The target is an RNA polymerase sigma-70 region 2 domain-containing protein from Flavivirga rizhaonensis, and the binder is an antibody Fv.

Target sequence: MNNKIFSNKELMERVKRSDHKAYKLLYERLWESLYIKAFSMLGDKDLAKDVIQDIWISLWEGRSEIKNDNIEGYLMNAVRFKVYNEFRNLKYQNYLLS

Starting design, heavy then light chain: VH: EVQLVESGGGLVKPGGSLRLSCAASGFTFDEYFMSWVRQTPEKRLEWVATILPEIDLTYFPDSVQGRFTISRDNAKNSLYLQMNSLRAEDTAVYYCARVDSDNNPGSFDSWGQGTTVTVSS VL: DIVMTQTPLSLSVTPGQPASISCKSSQSLEAIFGINFLNWYLQKPGQSPQLLIYLASSRASGVPDRFSGSGSGTDFTLKISRVEAEDVGVYYCLQLLGLRGTFGGGTKVEIK

Predicted structure:
Amino acid sequence: MNNKIFSNKELMERVKRSDHKAYKLLYERLWESLYIKAFSMLGDKDLAKDVIQDIWISLWEGRSEIKNDNIEGYLMNAVRFKVYNEFRNLKYQNYLLS
Amino acid sequence: EVQLVESGGGLVKPGGSLRLSCAASGFTFDEYFMSWVRQTPEKRLEWVATILPEIDLTYFPDSVQGRFTISRDNAKNSLYLQMNSLRAEDTAVYYCARVDSDNNPGSFDSWGQGTTVTVSS
Amino acid sequence: DIVMTQTPLSLSVTPGQPASISCKSSQSLEAIFGINFLNWYLQKPGQSPQLLIYLASSRASGVPDRFSGSGSGTDFTLKISRVEAEDVGVYYCLQLLGLRGTFGGGTKVEIK
């Protein structure tokens, strides 16, 4: 449901304490904008979905190590770096197939 | 305020070369993808090149692949287009454009004023 | 390559009357959840292009609400509810998926 009484910063503080409800709320708020960014750059629905899935898995697994208090900016930047890695992989694969 | 200022256009003979420059200000240049877009005399717009913040990741359409090189100097907030083996169909106004993936995803959200390249005998 | 076909080539509009411009893509521009990656740009006389609409229907900052974009998949429309003198220029649609852009051929809008 809509729980707008917590800021994204507050939700991330709870996520650092392994709060699964806070993680779900943060995902529900942010996943669409992250997907839009990834897809606009990659032009591939499946690659964009994979990038978003990897980001959310990595956020949960590394939650205690994240020091950035702007979680929206942190995640947007994470999309950018994972998209760069996809571009490098595609460039390398195309080279090997040529 | 975002500003992009192109320079380096001129008259060149077929087979010649030109180097275009774009000076950027008012934003964190090294965080943005940058592109060149050209406008032909018939007023058609054509994407020409894109460069990621890492200088070894560049993209071109087939029409200019192998002839044009895009580069950037993040310390100088500058974007460049090296055009070799120029042809008559390369005659255009060349715009520097910022690619946005945040506020206006999938768009050229800022454009310079353009610099004119004329390729003629 | 995605081909963008724009109609009409030109419009002559009485001030205060509506205008409508069509853009058709050779491939779907739809992401999941009905989000479509289609831009509209205006180039006023003597100026560089400026962004009007992104994601098919979202207005860029500072763009008046008389401009609206609609459509999905391969068929898109830009509407101007009441054309003003400052709206004169050439309108272009653009797709920029995967950082490889293609533009429509343009539609010139004039006041009569």

Every structure and binding outcome described here comes from a structure prediction model, not from an experiment, so whether any of these designs really binds is unknown.

The first candidate carries heavy L52Y + G106Q, with residues numbered sequentially along each chain. In the baseline, Leu52 sits in CDR-H2 and packs against the target's Tyr84 and Phe87, while Gly106, in CDR-H3, just brushes Ser40. Our model estimates that the pair greatly diminishes binding, so the baseline stays. Neither Tyr52 nor Gln106 settles into a dependable position. Both are larger than the residues they replace, so crowding is a plausible cause, though the pair can't say which one matters more.

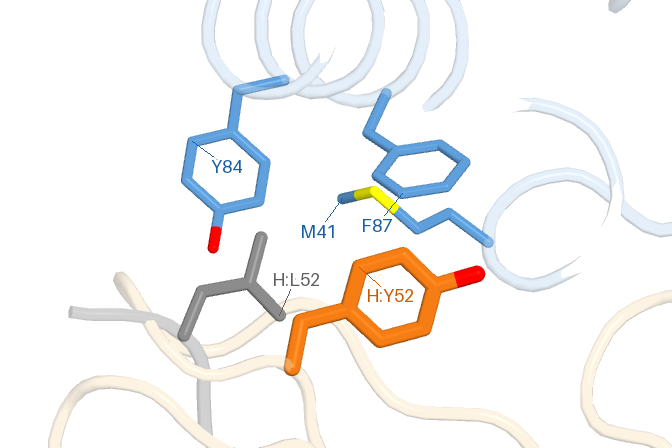
Close-up of heavy L52Y, with the old side chain in gray, the new one in orange, and the target's Met41, Tyr84 and Phe87 in blue. Dashes in these pictures mark polar contacts in a single prediction; only those that persist from model to model count as bonds in the text.

Next comes heavy S101D + light E30L. Ser101, in CDR-H3, hydrogen-bonds to the target's Lys37 and packs on Met41; Glu30, in CDR-L1, gives a backbone hydrogen bond to Lys45. The interaction made by this variant is predicted to lose strength against the baseline, which is kept. That is surprising on paper, because Asp101 gains modelled salt bridges with Lys37 and Arg80. Leu30 retains only a faint contact with Lys45, and light Ile32 no longer packs on Lys49. The contacts don't clearly explain the result, but they do show that added salt bridges are no guarantee.

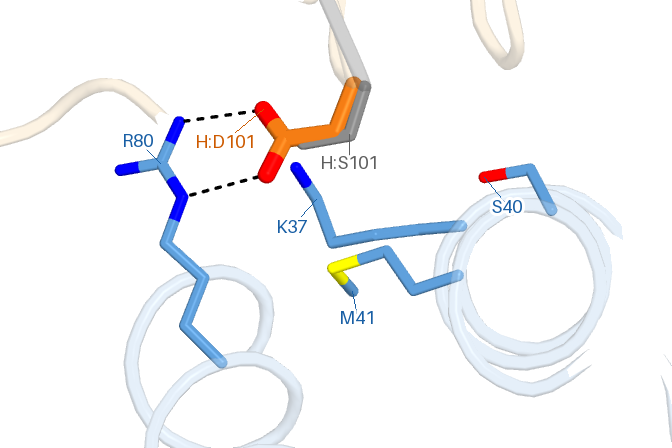
Close-up of heavy S101D beside the target's Lys37, Ser40, Met41 and Arg80.

Light L96Y is a single substitution in CDR-L3, where Leu96 only grazes the target's Ser40. With this variant, the target is predicted to associate much less readily than with the baseline, so Leu96 remains. The model finds no reliable placement for Tyr96. Tyrosine is bulkier than leucine, and there may be no room for it here.

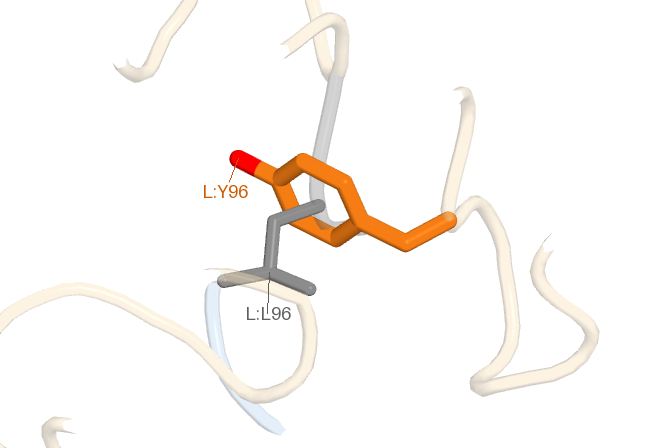
Close-up of light L96Y, where no target residue is close enough to be drawn.

Heavy E54P is also tested alone. Glu54, in CDR-H2, forms a salt bridge with the target's Arg88. Our model estimates that E54P diminishes binding, and Glu54 stays. Pro54 has no dependable position in the prediction, and it cannot offer the negative charge that glutamate held out to Arg88, which is the likely cost.

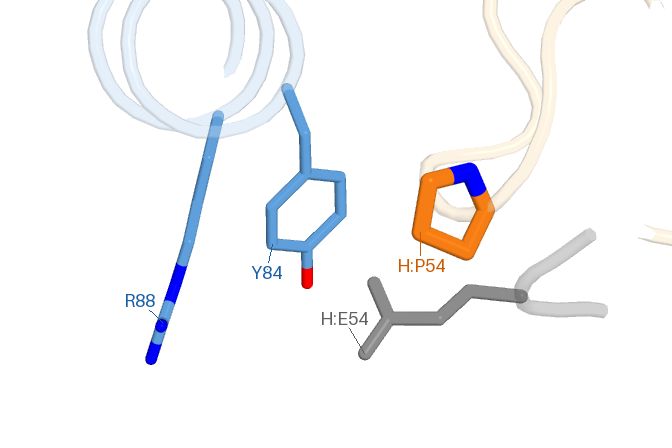
Close-up of heavy E54P beside the target's Tyr84 and Arg88.

The next candidate combines heavy P53I + P105A. Pro53, in CDR-H2, packs on the target's Tyr84, and Pro105, in CDR-H3, packs on Ile36. The interaction made by this variant is predicted to lose a great deal of strength against the baseline, which carries on unchanged. Neither new residue is placed with any certainty. Alanine offers less surface to Ile36 than proline does, which may contribute, but the two substitutions can't be separated.

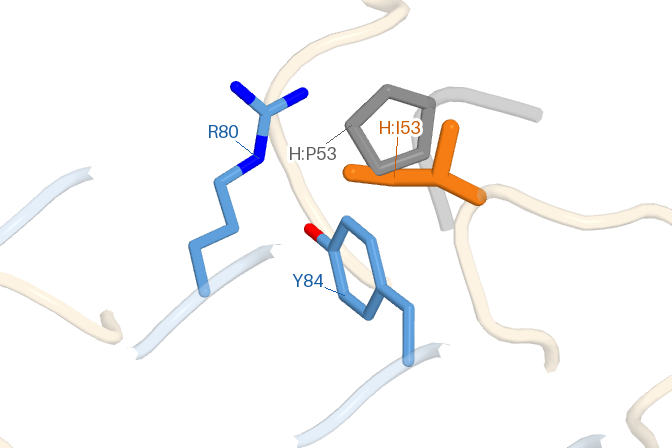
Close-up of heavy P53I beside the target's Arg80 and Tyr84.

Heavy G106Y + light G98D replaces two glycines at once. Heavy Gly106 lightly touches the target's Ser40, and light Gly98, in CDR-L3, shares a backbone-to-backbone hydrogen bond with that same serine. The target is predicted to associate far less readily with this variant, so both glycines are kept. Tyr106 and Asp98 both lack a trustworthy placement. Glycine has no side chain, so adding one at either close-packed spot may push the surfaces apart.

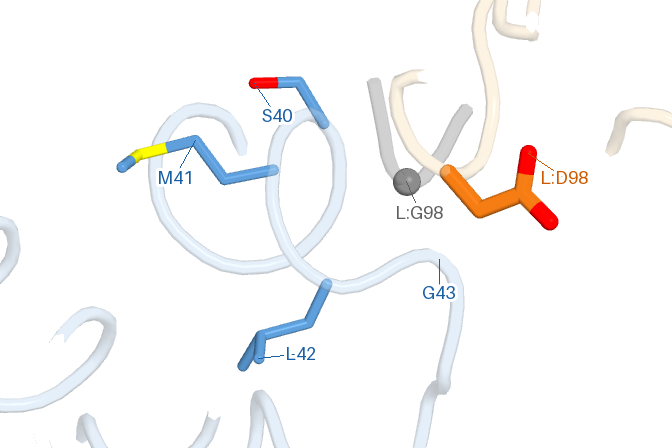
Close-up of light G98D, laid onto the earlier design's pose, beside the target's Ser40, Met41, Leu42 and Gly43.

Heavy P53E + light L97I returns to CDR-H2 and CDR-L3. Pro53 packs on the target's Tyr84, and Leu97 packs on Phe39. Our model estimates that the pair boosts binding, and both substitutions enter the baseline. Glu53 now forms a salt bridge with Arg80 and a hydrogen bond to Tyr84, while Ile97 keeps Phe39 and adds Gly43. An acidic side chain facing a basic one is a sensible source of the gain, but Ile97 arrives at the same time and may share in it.

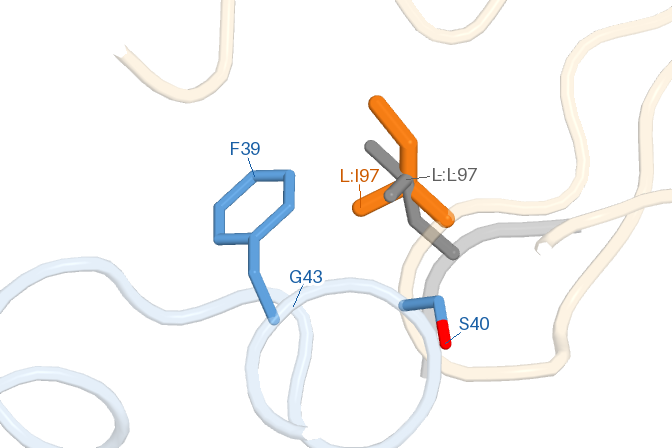
Close-up of light L97I beside the target's Phe39, Ser40 and Gly43.

Heavy L57K + light L96V follows. Leu57, in CDR-H2, packs on the target's Tyr84 and Phe87, and light Leu96 still only grazes Ser40. The interaction made by this variant is predicted to lose strength against the baseline, so neither change is carried forward. Lys57 keeps Phe87 but not Tyr84, and nearby the salt bridge from heavy Glu54 to Arg88 and the backbone hydrogen bond from heavy Asp56 to Lys91 both vanish. A positive charge fits poorly beside a patch that already holds Arg88 and Lys91, which may be the trouble. Val96 touches Ser40 as lightly as leucine did.

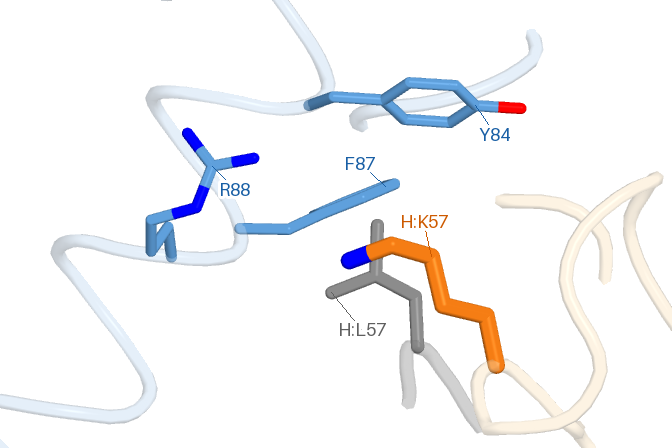
Close-up of heavy L57K beside the target's Tyr84, Phe87 and Arg88.

Heavy E53K + light G98R puts a basic residue at each position. Glu53 holds its salt bridge with the target's Arg80 and its hydrogen bond to Tyr84, and Gly98 its backbone bond to Ser40. The target is predicted to associate far less readily with this variant, and the baseline stands. Lys53 still packs on Tyr84 but places like charge near Arg80, a probable source of repulsion. Arg98 packs on Gly43, and the backbone bond to Ser40 is gone.

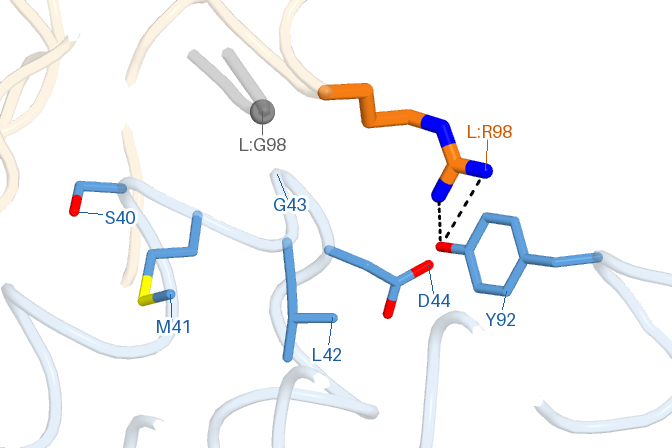
Close-up of light G98R beside the target's Ser40, Met41, Leu42, Gly43, Asp44 and Tyr92.

Heavy G106V + light I35E revisits Gly106, with its slight touch on the target's Ser40, and alters Ile35, a CDR-L1 residue that packs on Ile36. Our model estimates that the pair diminishes binding, so the baseline keeps both original residues. Val106 does pack on Ser40, and Glu35 still reaches Ile36. But Glu35 also lies near the target's Glu32, and two negative charges side by side tend to repel, which may outweigh the added contact.

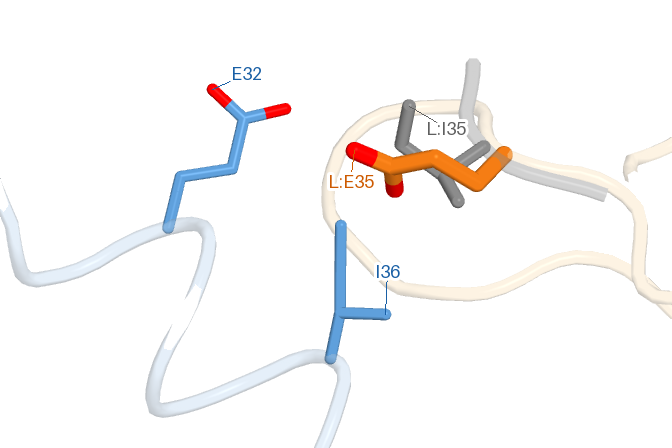
Close-up of light I35E beside the target's Glu32 and Ile36.

Heavy E54P + light S58K brings proline back to position 54, now next to Glu53 instead of Pro53. Glu54 packs on the target's Tyr84 and pairs with Arg88; Ser58, in CDR-L2, has no lasting contact with the target. The interaction made by this variant is predicted to gain strength over the baseline, and both substitutions are adopted. Pro54 packs on Tyr84 but gives up the Arg88 salt bridge, and Lys58 touches nothing. The contacts don't account for the gain. The same proline did worse in the starting design, so its value seems to depend on its surroundings, or on Lys58.

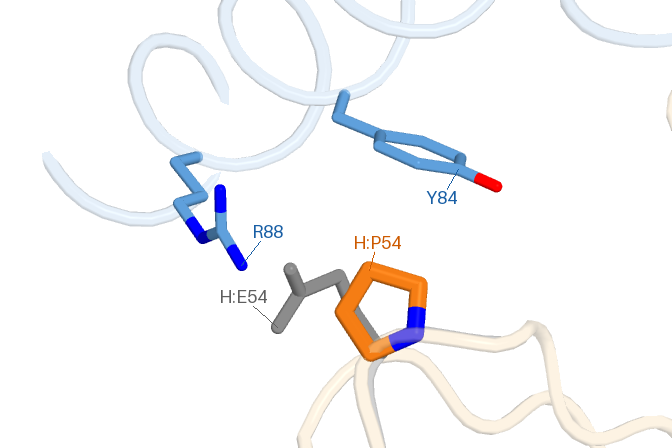
Close-up of heavy E54P, in the updated baseline, beside the target's Tyr84 and Arg88.

Light I32G stands alone. Ile32, in CDR-L1, packs on the target's Trp31 and Tyr35. The target is predicted to associate more readily with this variant, and Gly32 joins the baseline. Gly32 itself barely reaches Lys45, and the backbone hydrogen bond from light Glu30 to Lys45 is lost. Its neighbor Phe33, however, now packs on Tyr35 and Lys49. Perhaps removing the bulky isoleucine makes room for the larger aromatic ring.

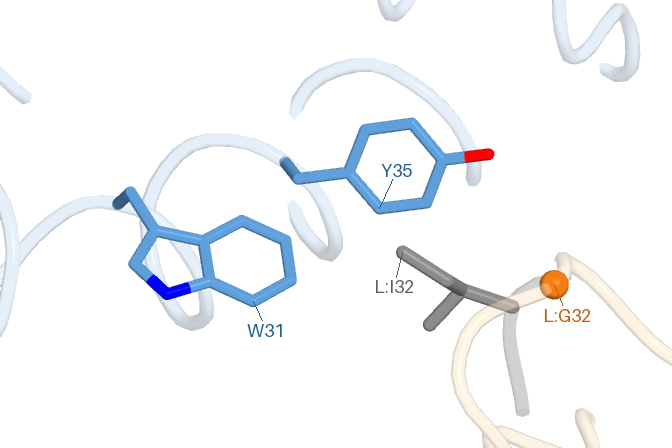
Close-up of light I32G beside the target's Trp31 and Tyr35.

Heavy E53P + P54V + light I35L changes three residues. Glu53 has its salt bridge with the target's Arg80 and its contacts with Tyr84, Pro54 has no steady contact in this baseline, and Ile35 packs on Glu32, Tyr35 and Ile36. Our model estimates that the trio boosts binding, and all three are carried forward. Pro53 and Val54 both pack on Tyr84, and Leu35 keeps Tyr35 and Ile36. Arg80 is not left unpaired, because heavy Glu31, in CDR-H1, now forms a salt bridge with it. That handover may let CDR-H2 be greasier at no cost in charge, though no single substitution can claim the gain.

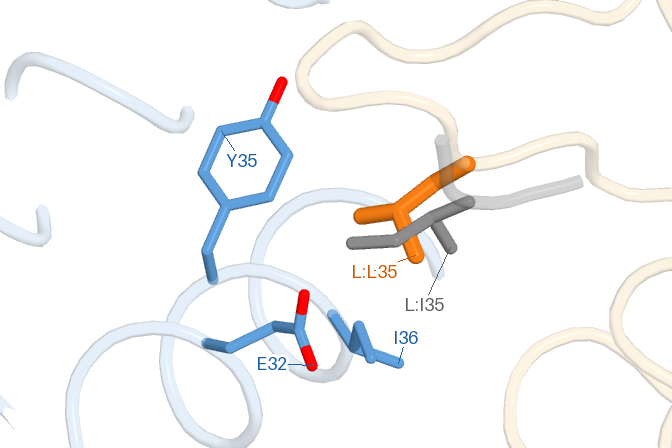
Close-up of light I35L beside the target's Glu32, Tyr35 and Ile36.

Heavy F33K + P105Y tests CDR-H1 and CDR-H3. Phe33 packs on the target's Met41 and Phe87, and Pro105 on Ile36. The interaction made by this variant is predicted to lose a great deal of strength against the baseline, so both original residues stay. Tyr105 still packs on Ile36, but Lys33 drops both of phenylalanine's contacts and lies near Lys37. Trading an aromatic ring for a charge that matches its neighbor's is the likelier fault. The salt bridges from heavy Glu31 to Arg80 and heavy Asp56 to Lys91 also disappear.

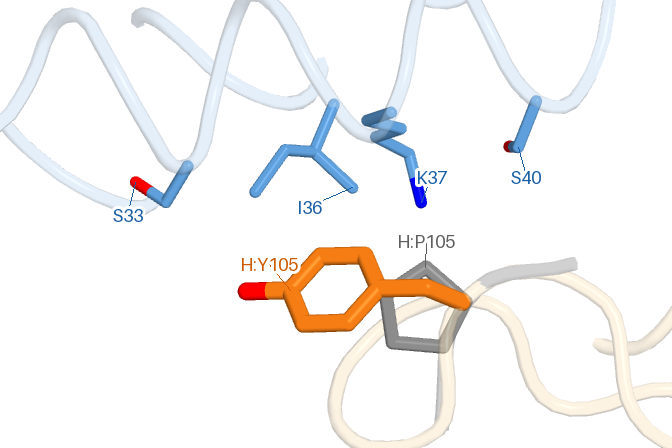
Close-up of heavy P105Y beside the target's Ser33, Ile36, Lys37 and Ser40.

Heavy L52T shortens the side chain at position 52, where leucine now packs on the target's Phe87 alone. The target is predicted to associate about as readily with this variant as with the baseline, so Leu52 is retained. Thr52 still packs on Phe87. Asp56 loses its bonds to Lys91, while heavy Ile55 gains a backbone hydrogen bond to that lysine and packs on it and Phe87. These shifts may roughly cancel.

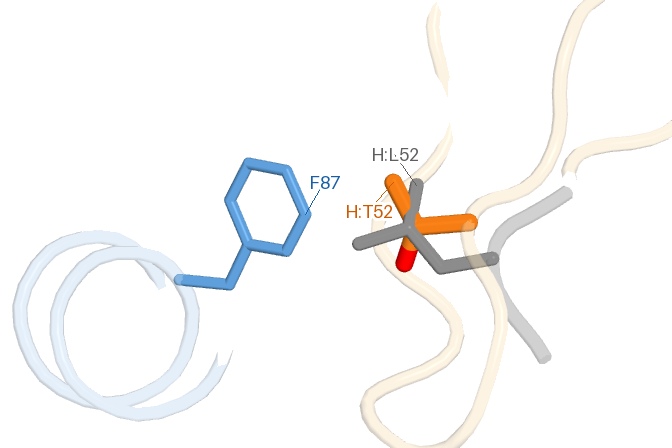
Close-up of heavy L52T beside the target's Phe87.

Light L55H + G98S pairs CDR-L2 with CDR-L3. Leu55 packs on the target's Ile36, and Gly98 lightly touches Leu42 and Gly43. Our model estimates that the pair greatly diminishes binding, and the baseline is unchanged. His55 hardly meets Ile36, as might be expected when a more polar side chain replaces a greasy one. Ser98 makes only glancing contacts, and heavy Glu31 loses Arg80.

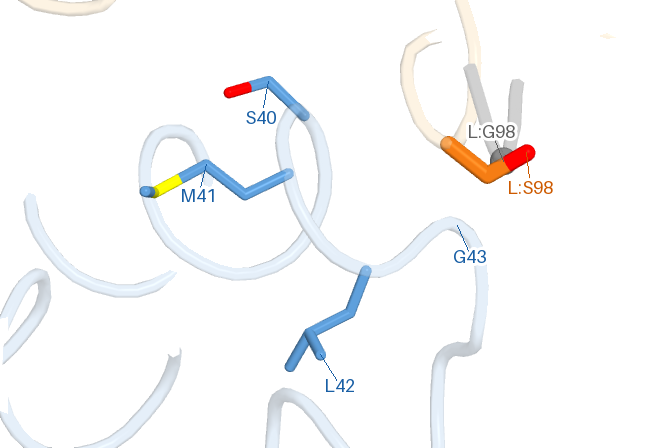
Close-up of light G98S beside the target's Ser40, Met41, Leu42 and Gly43.

The best design is therefore the one reached with heavy E53P + P54V + light I35L. Against the start, it carries heavy E54V and light I32G, I35L, S58K and L97I, with heavy position 53 back to proline. It is predicted to bind far better than the start.

Final design, heavy then light chain: VH: EVQLVESGGGLVKPGGSLRLSCAASGFTFDEYFMSWVRQTPEKRLEWVATILPVIDLTYFPDSVQGRFTISRDNAKNSLYLQMNSLRAEDTAVYYCARVDSDNNPGSFDSWGQGTTVTVSS VL: DIVMTQTPLSLSVTPGQPASISCKSSQSLEAGFGLNFLNWYLQKPGQSPQLLIYLASKRASGVPDRFSGSGSGTDFTLKISRVEAEDVGVYYCLQLIGLRGTFGGGTKVEIK

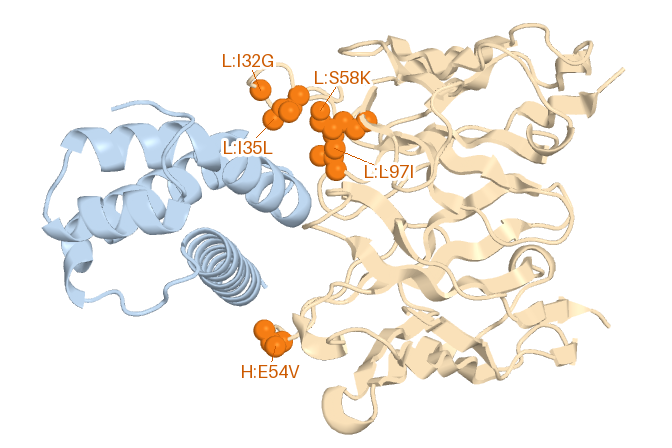
The whole final complex, with the target in pale blue, the binder in pale orange, and the side chains that differ from the start as orange spheres.

What this target wants, according to the predictions, is a greasy surface with a few well-placed acids. In the heavy chain, the predictions favor an aromatic residue at 33 for Met41 and Phe87, and compact nonpolar residues at 53 and 54 against Tyr84. Position 52 accepts leucine or threonine, while tyrosine fared badly there in a pair. Leucine at 57 looks better than lysine, and proline at 105 has outlasted two paired replacements.

In the light chain, Phe33, Leu35, Phe37, Leu55 and Ile97 supply the nonpolar contacts, chiefly to Tyr35, Ile36 and Phe39. Glycine at 32 is the one gain tested alone, so it is the clearest lesson among the improvements.

The target's Lys37, Arg80 and Lys91 favor acidic partners, here heavy Asp102, Glu31 and Asp56. Arg80 can be served from position 31 or 53, but lysine at 53 looks harmful. More acid is not always better, as heavy S101D suggests, and glutamate at light 35 sits too near the target's Glu32. The predictions also favor leaving heavy Gly106 and light Gly98 alone: every replacement tried at either did worse, though always alongside another substitution. Tyrosine at light 96 is the clearest thing to avoid, since it failed by itself.